User: The target is an HPr family phosphocarrier from Lachnospiraceae.

Target sequence: MVHQTVKIVNPEGMKIGPAGKFCETAMHYDCHIEFHLDDNIESNAKSMLSILGAGAQFGDVIDIICDGQDEEEALAALVELVEGGFADEEEQ

Starting nanobody, numbered sequentially along the chain: QVQLVETGGGLVQAGGSLRLSCAASGNTSGIRVMGWYRQAPGKQRELVAAITRNLRPFYADSVQGRFTISRDNAKNAVYLQMNSLTPEDTAVYFCNALSIEGRSVEGQKDYWGQGTQVTVSS

Backbone model:
């Protein structure tokens, strides 16, 4: 199990677009992936409704948790996505 | 366990409107988020709209301004008002609900309806 905190840096936060990119990235990996917002909110990174229901906004800090065979690769990919503001790679 | 039943699909001409309904039954007290996915032939299922228990809506860019999601917490129902329909909106529309029991991810369960066909003719 690996985990890392990361700050939401895009102004729109986790609306359907950013949430979809997060979920799609998470779905590429076999490990269990979740994130925590505060002590009270846990979200399954492979469920769109769970991501949206967490309500992560600009400036929120989330703790991304990956547990499984490809956990380090999954964490690295998701941290990069969030820190980049969910930007499309062909535009950067 | 939660059951979801969609109604309101059908055939409509381009520029027309439809209103989809989804009713939840069973152990509905834990339902936190409800939404609508759609799947066109040969395409992947995509989330179109979602709404939280406190009535915060989310929309895909492709439907923003044309579709309105609403929710009746007392009836455990979600609705999708679809206006200015185009043939590209043709798909099977699926109701989806997230139920949360406790605080952990292991207590979270996604439920799905069987879908309702929406066909928009040119």
């Amino acid at each position: 199990m690996v985990h890392q905190t990361v700050k939401i840096v895009n102004p729109e936060g986790m609306k359907i677009g950013p949430a979809g990119k997060f979920c799609e990235t998470a779905m590429h990996y076999d490990c269990h992936i979740e994130f925590h917002l505060d002590d009270n909110i846990e979200s399954n990174a492979k469920s769109m409704l769970s991501i949206l229901g967490a309500g992560a906004q600009f400036g929120d800090v989330i703790d991304i948790i990956c547990d499984g065979q490809d956990e380090e690769e999954a964490l690295a990919a998701l941290v990069e996505l969030v820190e980049g503001g969910f930007a499309d790679e062909e535009e950067q | 366990q939660v059951q979801l039943v969609e109604t309101g699909g059908g055939l409509v001409q381009a520029g027309g409107s439809l209103r989809l309904s989804c009713a939840a039954s069973g152990n509905t007290s834990g339902i936190r988020v409800m939404g609508w996915y759609r799947q066109a032939p040969g395409k992947q299922r995509e989330l179109v709209a979602a709404i939280t228990r406190n009535l915060r809506p989310f929309y895909a860019d492709s439907v923003q301004g044309r579709f309105t999601i609403s929710r009746d917490n007392a009836k455990n129902a979600v609705y999708l008002q679809m206006n200015s329909l185009t043939p590209e909106d043709t798909a099977v529309y699926f109701c989806n609900a997230l139920s949360i029991e406790g605080r952990s991810v292991e207590g979270q369960k996604d439920y799905w309806g069987q879908g309702t066909q929406v066909t928009v003719s040119s």

Expert: Every structure and binding outcome here is a prediction from a modeled interface, not a measurement.

User: What does V33F/L98G do to the binder?

Expert: It is predicted to impair binding. Binder Phe33 in CDR1 reaches target Met48 and Leu52 as well as Leu49, which valine already covers. In CDR3, Gly98 gives up leucine's packing against target Leu49 and Ser50. The binder also docks differently, and neither replacement can be blamed alone. The starting sequence remains the working design.

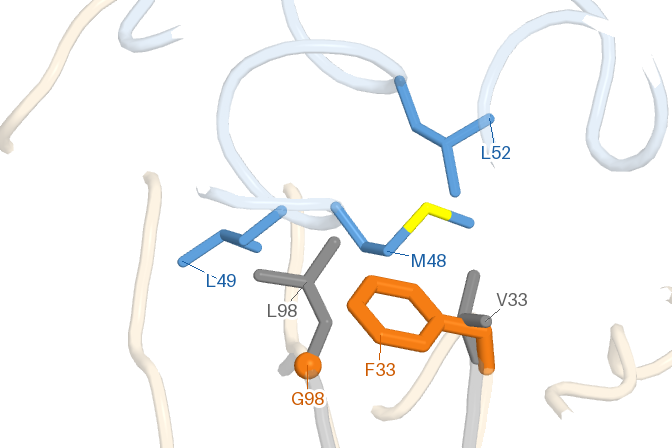
V33F/L98G with the old binder laid onto the new pose, old side chains gray, new ones orange, and target Met48, Leu49 and Leu52 blue. Dashes in these pictures mark polar contacts in a single prediction; the description keeps to bonds found in a majority of the models.

User: How does Y59N/R103H compare?

Expert: Predicted affinity is about the same, so the working design stays. Binder position 59 in CDR2 only grazes target Ile16 either way. In CDR3, His103 loses arginine's hydrogen bond to the backbone of target Asp39, which suggests that this bond is dispensable.

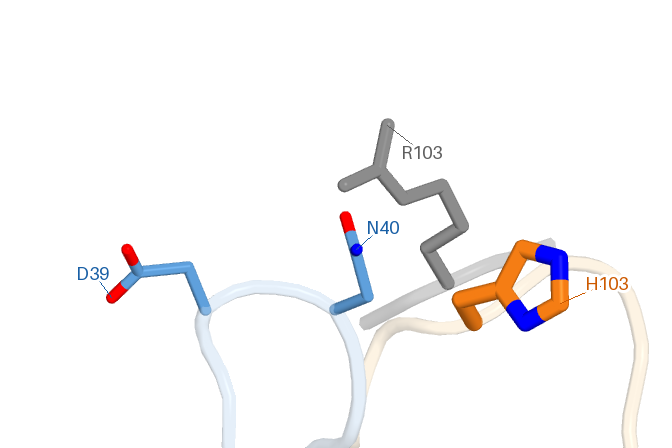
R103H beside target Asp39 and Asn40.

User: What about F58Y?

Expert: Predicted affinity is lower. The binder's CDR2 ring still rests against target Lys15, Ile16 and Leu52, and its new hydroxyl bonds to the Leu52 backbone. Elsewhere, binder Arg103 loses its bond to target Asp39. The added bond may not repay the cost of stripping water from a hydroxyl.

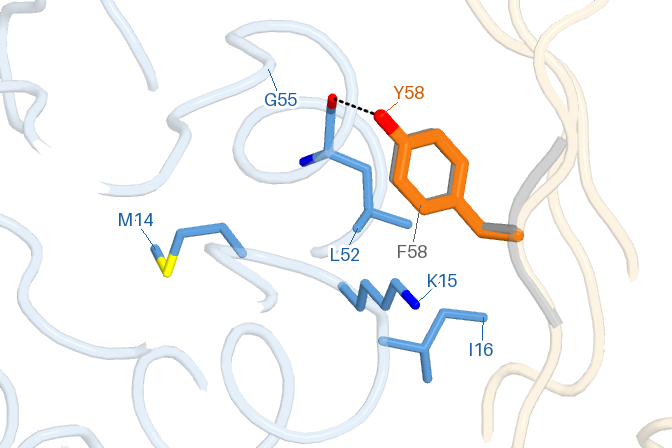
F58Y among target Met14, Lys15, Ile16, Leu52 and Gly55.

User: And V33I/N96H?

Expert: The pair brings a large predicted loss. Binder Ile33 extends its contact from target Leu49 to Leu52 and Gly53, while His96 in CDR3 lies against Leu49 as asparagine does. The bond from binder Arg103 to target Asp39 disappears. Two larger side chains may crowd this helical patch.

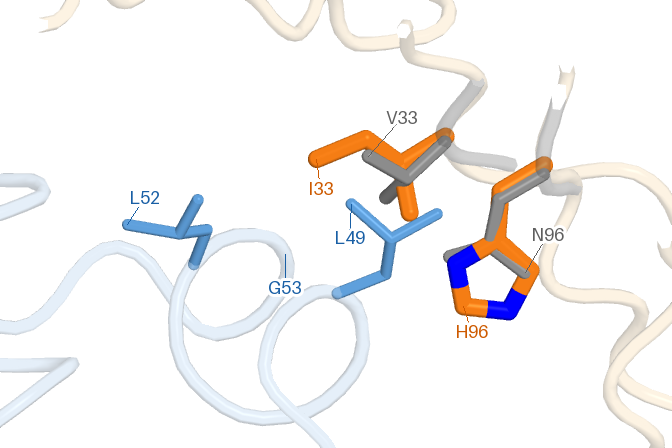
V33I/N96H with target Leu49, Leu52 and Gly53.

User: What happens with R103D?

Expert: It is inferior by the score. Binder Asp103 loses the bond to the target Asp39 backbone and only brushes Glu42. Histidine loses that bond without evident cost, so the likelier problem is a negative charge near acidic target residues.

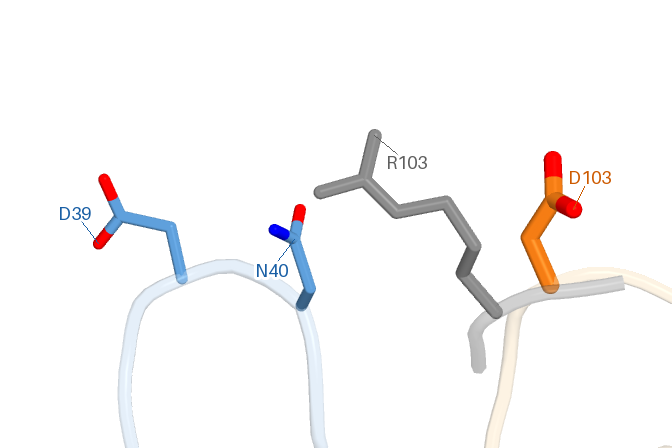
R103D near target Asp39 and Asn40.

User: How does L98I fare?

Expert: Predicted affinity is far lower. Binder Leu98 sits against target Leu49 and Ser50, but with isoleucine the complex has no reliable predicted arrangement. The two residues are equal in size, so branching next to the backbone probably spoils the fit.

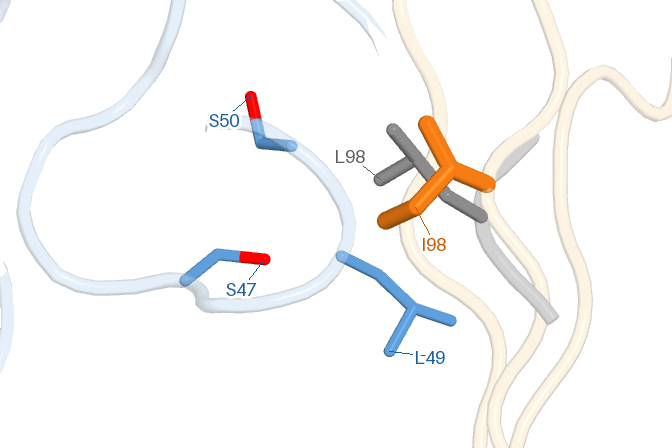
L98I with target Ser47, Leu49 and Ser50.

User: What does the round with R53I/N54G/R103K give?

Expert: It is roughly level by the score and is not carried forward. Binder positions 53 and 54 in CDR2 make no lasting target contact before or after. Lys103 keeps the positive charge but drops the bond to target Asp39, again suggesting that the bond matters little.

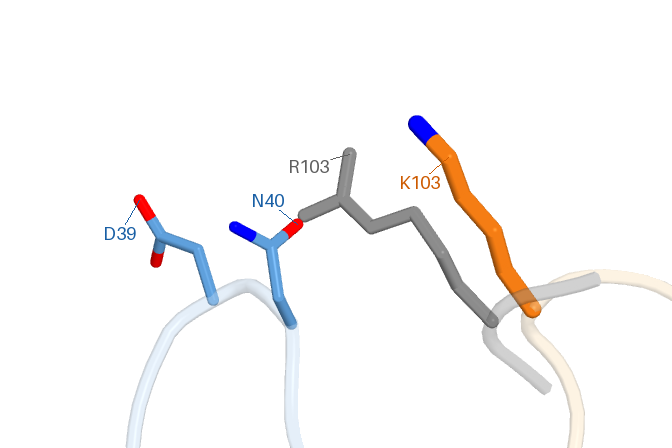
R103K beside target Asp39 and Asn40.

User: And R103M/S104Y/D110S?

Expert: This is predicted to impair binding greatly, with no dependable docking. These CDR3 replacements remove the binder side chains that bond to target Asp39 and Ser47, from positions 103 and 110 respectively, and add a bulky ring near target Glu42. Their effects cannot be separated.

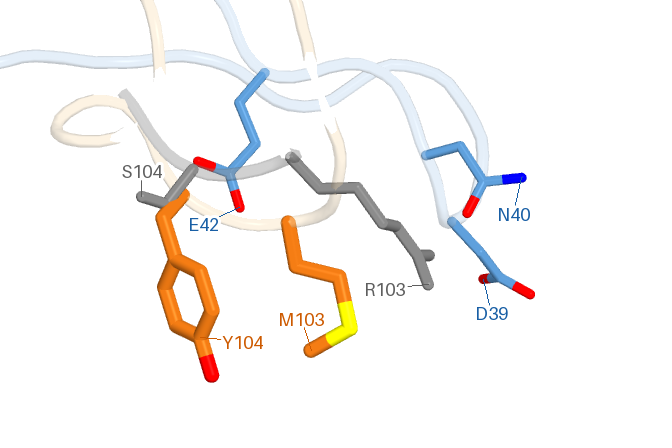
R103M/S104Y with target Asp39, Asn40 and Glu42.

User: What about A97I/S104Y?

Expert: The result is a predicted loss. Binder position 97 in CDR3 barely reaches target Leu49 either way, while Tyr104 presses against target Glu42, which serine only skims. The added contact does not explain the loss.

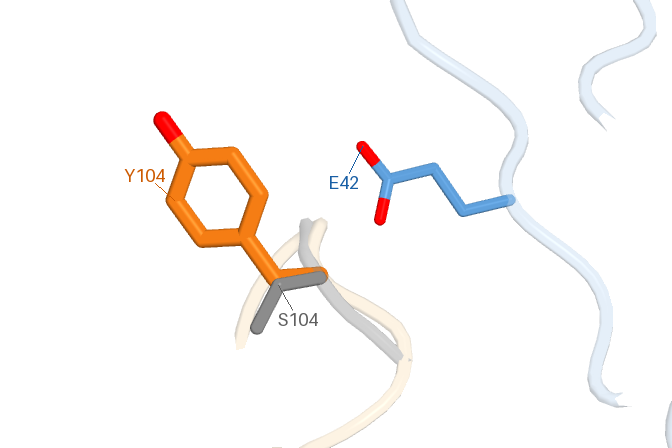
S104Y next to target Glu42.

User: How does R53S/Y59V/S104T do?

Expert: It is superior by the score and becomes the working design. Binder position 53 still has no steady contact, and position 59 still grazes target Ile16, but Thr104 now packs against target Glu42. Binder Ala60 also settles onto Ile16, while binder Glu106 comes near the like charges of target Glu34 and Glu42. The closer packing may outweigh that repulsion, though no single replacement can take the credit.

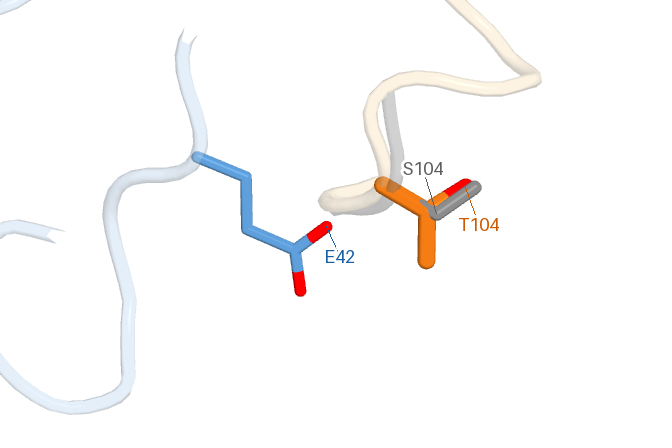
S104T next to target Glu42.

User: What does N96F do on this background?

Expert: It causes a large predicted loss. Binder Asn96 lies against target Leu49, and with phenylalanine the binder cannot be placed with confidence. A ring suits leucine chemically, but there seems to be too little room for one.

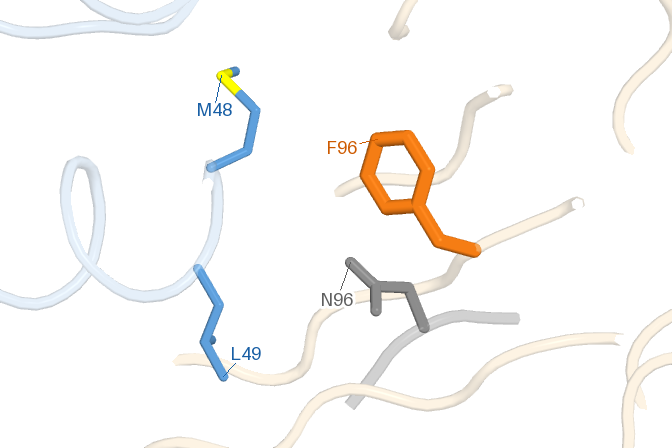
N96F with target Met48 and Leu49.

User: And T104I?

Expert: Predicted affinity is much lower. Binder Ile104 hardly touches target Glu42, and framework Leu47 loses its packing on target Leu49. Threonine and isoleucine branch alike, so threonine's smaller size or its hydroxyl probably suits this spot beside a glutamate.

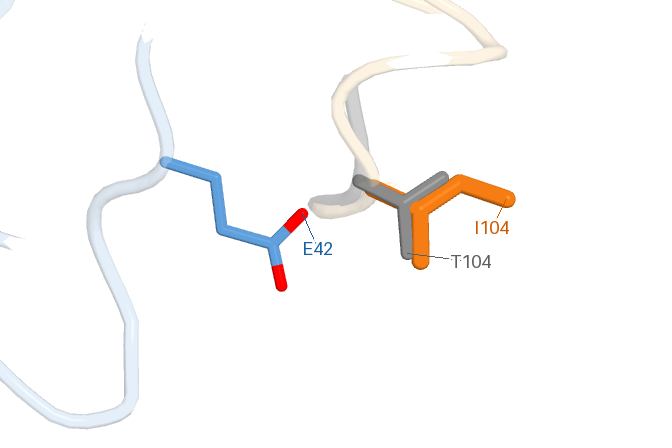
T104I beside target Glu42.

User: What comes of F58W/T104Y?

Expert: It is far inferior by the score, and no trustworthy pose emerges. Binder Phe58 fits against target Ile16 and Leu52, and Thr104 against target Glu42. Larger aromatic side chains could overfill either site.

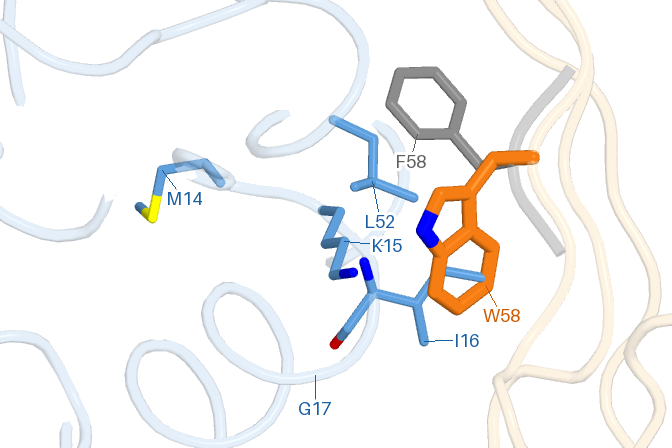
F58W laid onto the earlier design's pose, with target Lys15, Ile16 and Leu52 among the residues drawn.

User: How about V105L/Q108N?

Expert: A large predicted loss follows, with the docking left uncertain. Binder Val105 in CDR3 lies across target strand residues Glu34, Glu42, Ser43 and Asn44, and its backbone bonds to Glu42. Binder Gln108 bonds to both the Glu42 backbone and target Ser50. Leucine may fit the strands poorly, or asparagine may be too short to bridge those partners.

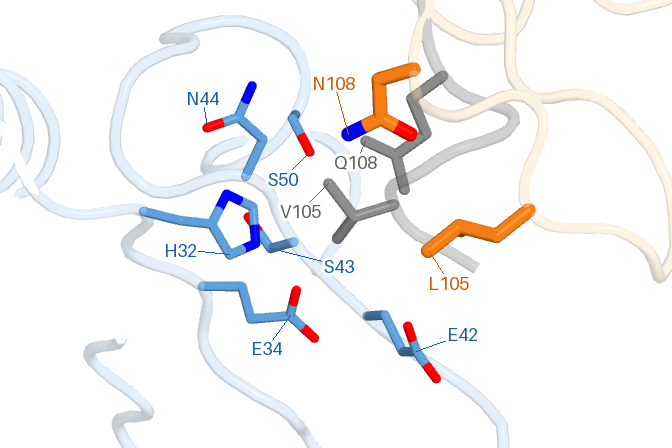
V105L/Q108N laid onto the earlier design's pose, with target His32, Glu34, Glu42, Ser43, Asn44 and Ser50.

User: What does V33F/R56H give?

Expert: It is predicted to impair binding severely, and the model settles on no firm pose. Binder Val33 rests on target Leu49, whereas Arg56 in CDR2 only brushes target Gln57. Both rounds containing Phe33 lose, which hints at excess bulk, but neither isolates it.

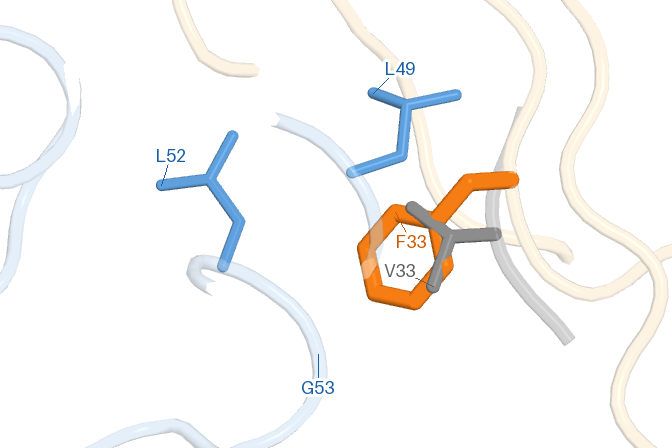
V33F with target Leu49, Leu52 and Gly53.

User: And V59L/L98M/V105P?

Expert: Predicted affinity is far lower, with no reliable placement. Binder Val59 has only marginal contact with target Ile16, but Met98 reshapes a side chain that packs on target Leu49 and Ser50. Pro105 lacks an amide hydrogen and constrains the loop, which could break the backbone bond to target Glu42.

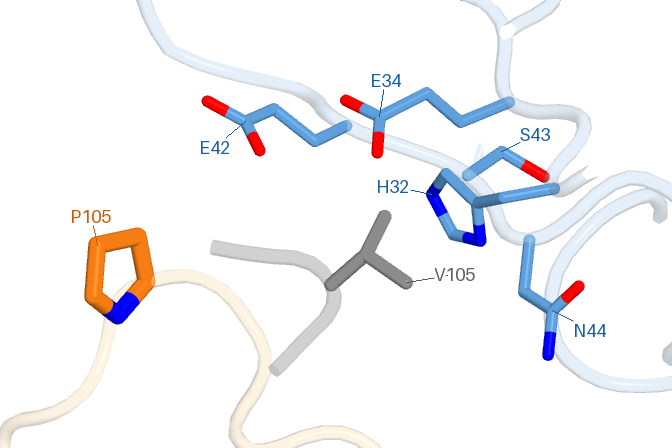
V105P laid onto the earlier design's pose, with target His32, Glu34, Glu42, Ser43 and Asn44.

User: What about A50L/N96F/D110I?

Expert: It is greatly inferior by the score, and its pose is unresolved. Leu50 adds bulk in the binder's CDR2, where alanine just reaches target Leu49 and Leu52, and Ile110 cannot make aspartate's bond to target Ser47. N96F alone already gives a large loss, so this round says little about the other two.

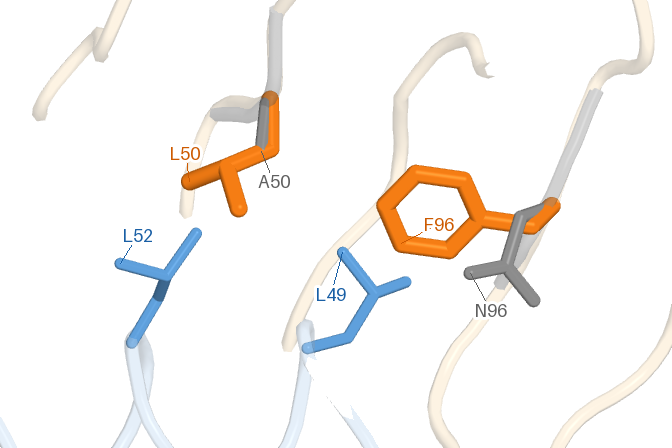
A50L/N96F laid onto the earlier design's pose, with target Leu49 and Leu52.

User: How does I100V fare?

Expert: It is predicted to improve binding and joins the working design. Binder position 100 in CDR3 has no steady target contact with either side chain, so the contacts do not explain the gain.

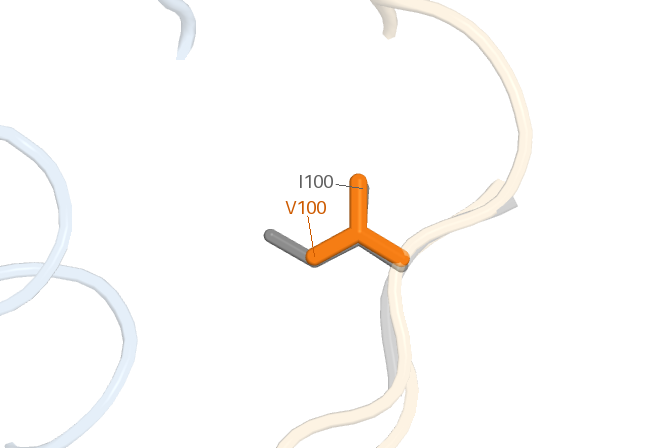
I100V, with no target residue close enough to be drawn.

User: What happens with R32K/N96S?

Expert: Predicted affinity is higher, and both replacements are kept. Binder position 32 in CDR1 makes no lasting contact before or after. Ser96 touches target Leu49 more lightly than asparagine does, and framework Tyr37 no longer packs on target Met48. Relief of crowding would fit the losses with His96 and Phe96, although Lys32 may contribute.

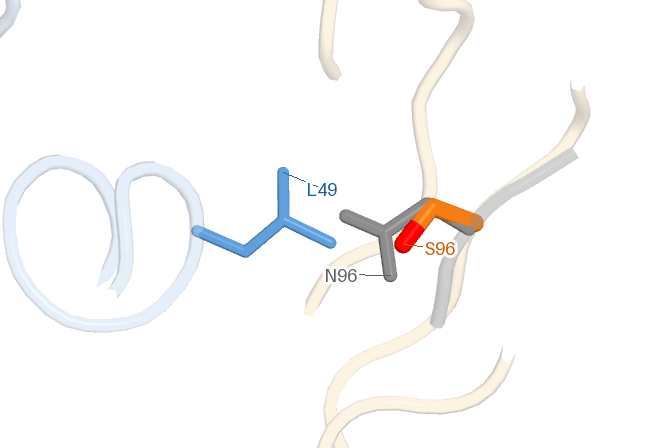
N96S beside target Leu49.

User: Which design is best overall?

Expert: The working design, now carrying R32K/R53S/Y59V/N96S/I100V/S104T. Its predicted affinity is far higher than that of the starting nanobody, and its interface is modeled with confidence.

Final sequence: QVQLVETGGGLVQAGGSLRLSCAASGNTSGIKVMGWYRQAPGKQRELVAAITSNLRPFVADSVQGRFTISRDNAKNAVYLQMNSLTPEDTAVYFCSALSVEGRTVEGQKDYWGQGTQVTVSS

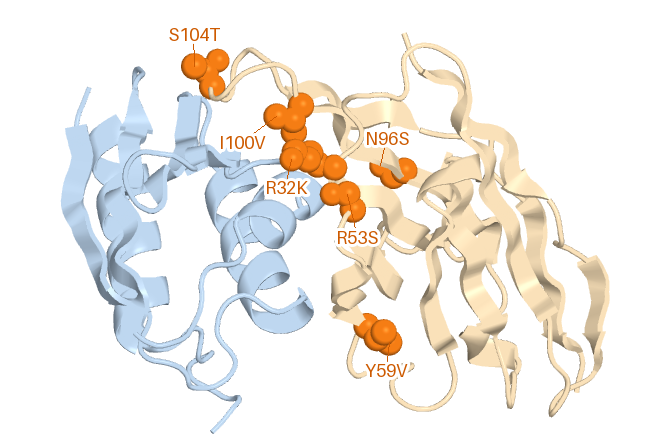
The whole final complex, with the target pale blue, the binder pale orange and side chains that differ from the start as orange spheres.

User: What does this target want from a binder?

Expert: The predictions favor closely fitted hydrophobic side chains over target Ile16, Met48, Leu49 and Leu52. Binder Val33, Leu47, Phe58, Ala60 and Leu98 supply them, and even the conservative replacements F58Y and L98I lower predicted affinity.

Along the target's strands and nearby polar residues, they favor compact side chains and well-placed hydrogen bonds from CDR3. Binder Thr104 packs on target Glu42, and binder Val105 covers the strands while its backbone bonds to Glu42. Binder Gln108 bridges target Glu42 and Ser50, and binder Asp110 bonds to target Ser47, though positions 105, 108 and 110 are only tested in combinations. Binder Arg103 bonds to target Asp39 and Asn40 in the final model, yet lysine or histidine appears tolerable.

The predictions also lean toward a small residue at binder position 96 and valine at 100. They disfavor rings at 96, negative charge at 103, isoleucine or tyrosine at 104 and, less certainly, extra bulk at 33. Matching the target's shape appears to count for more than adding contacts.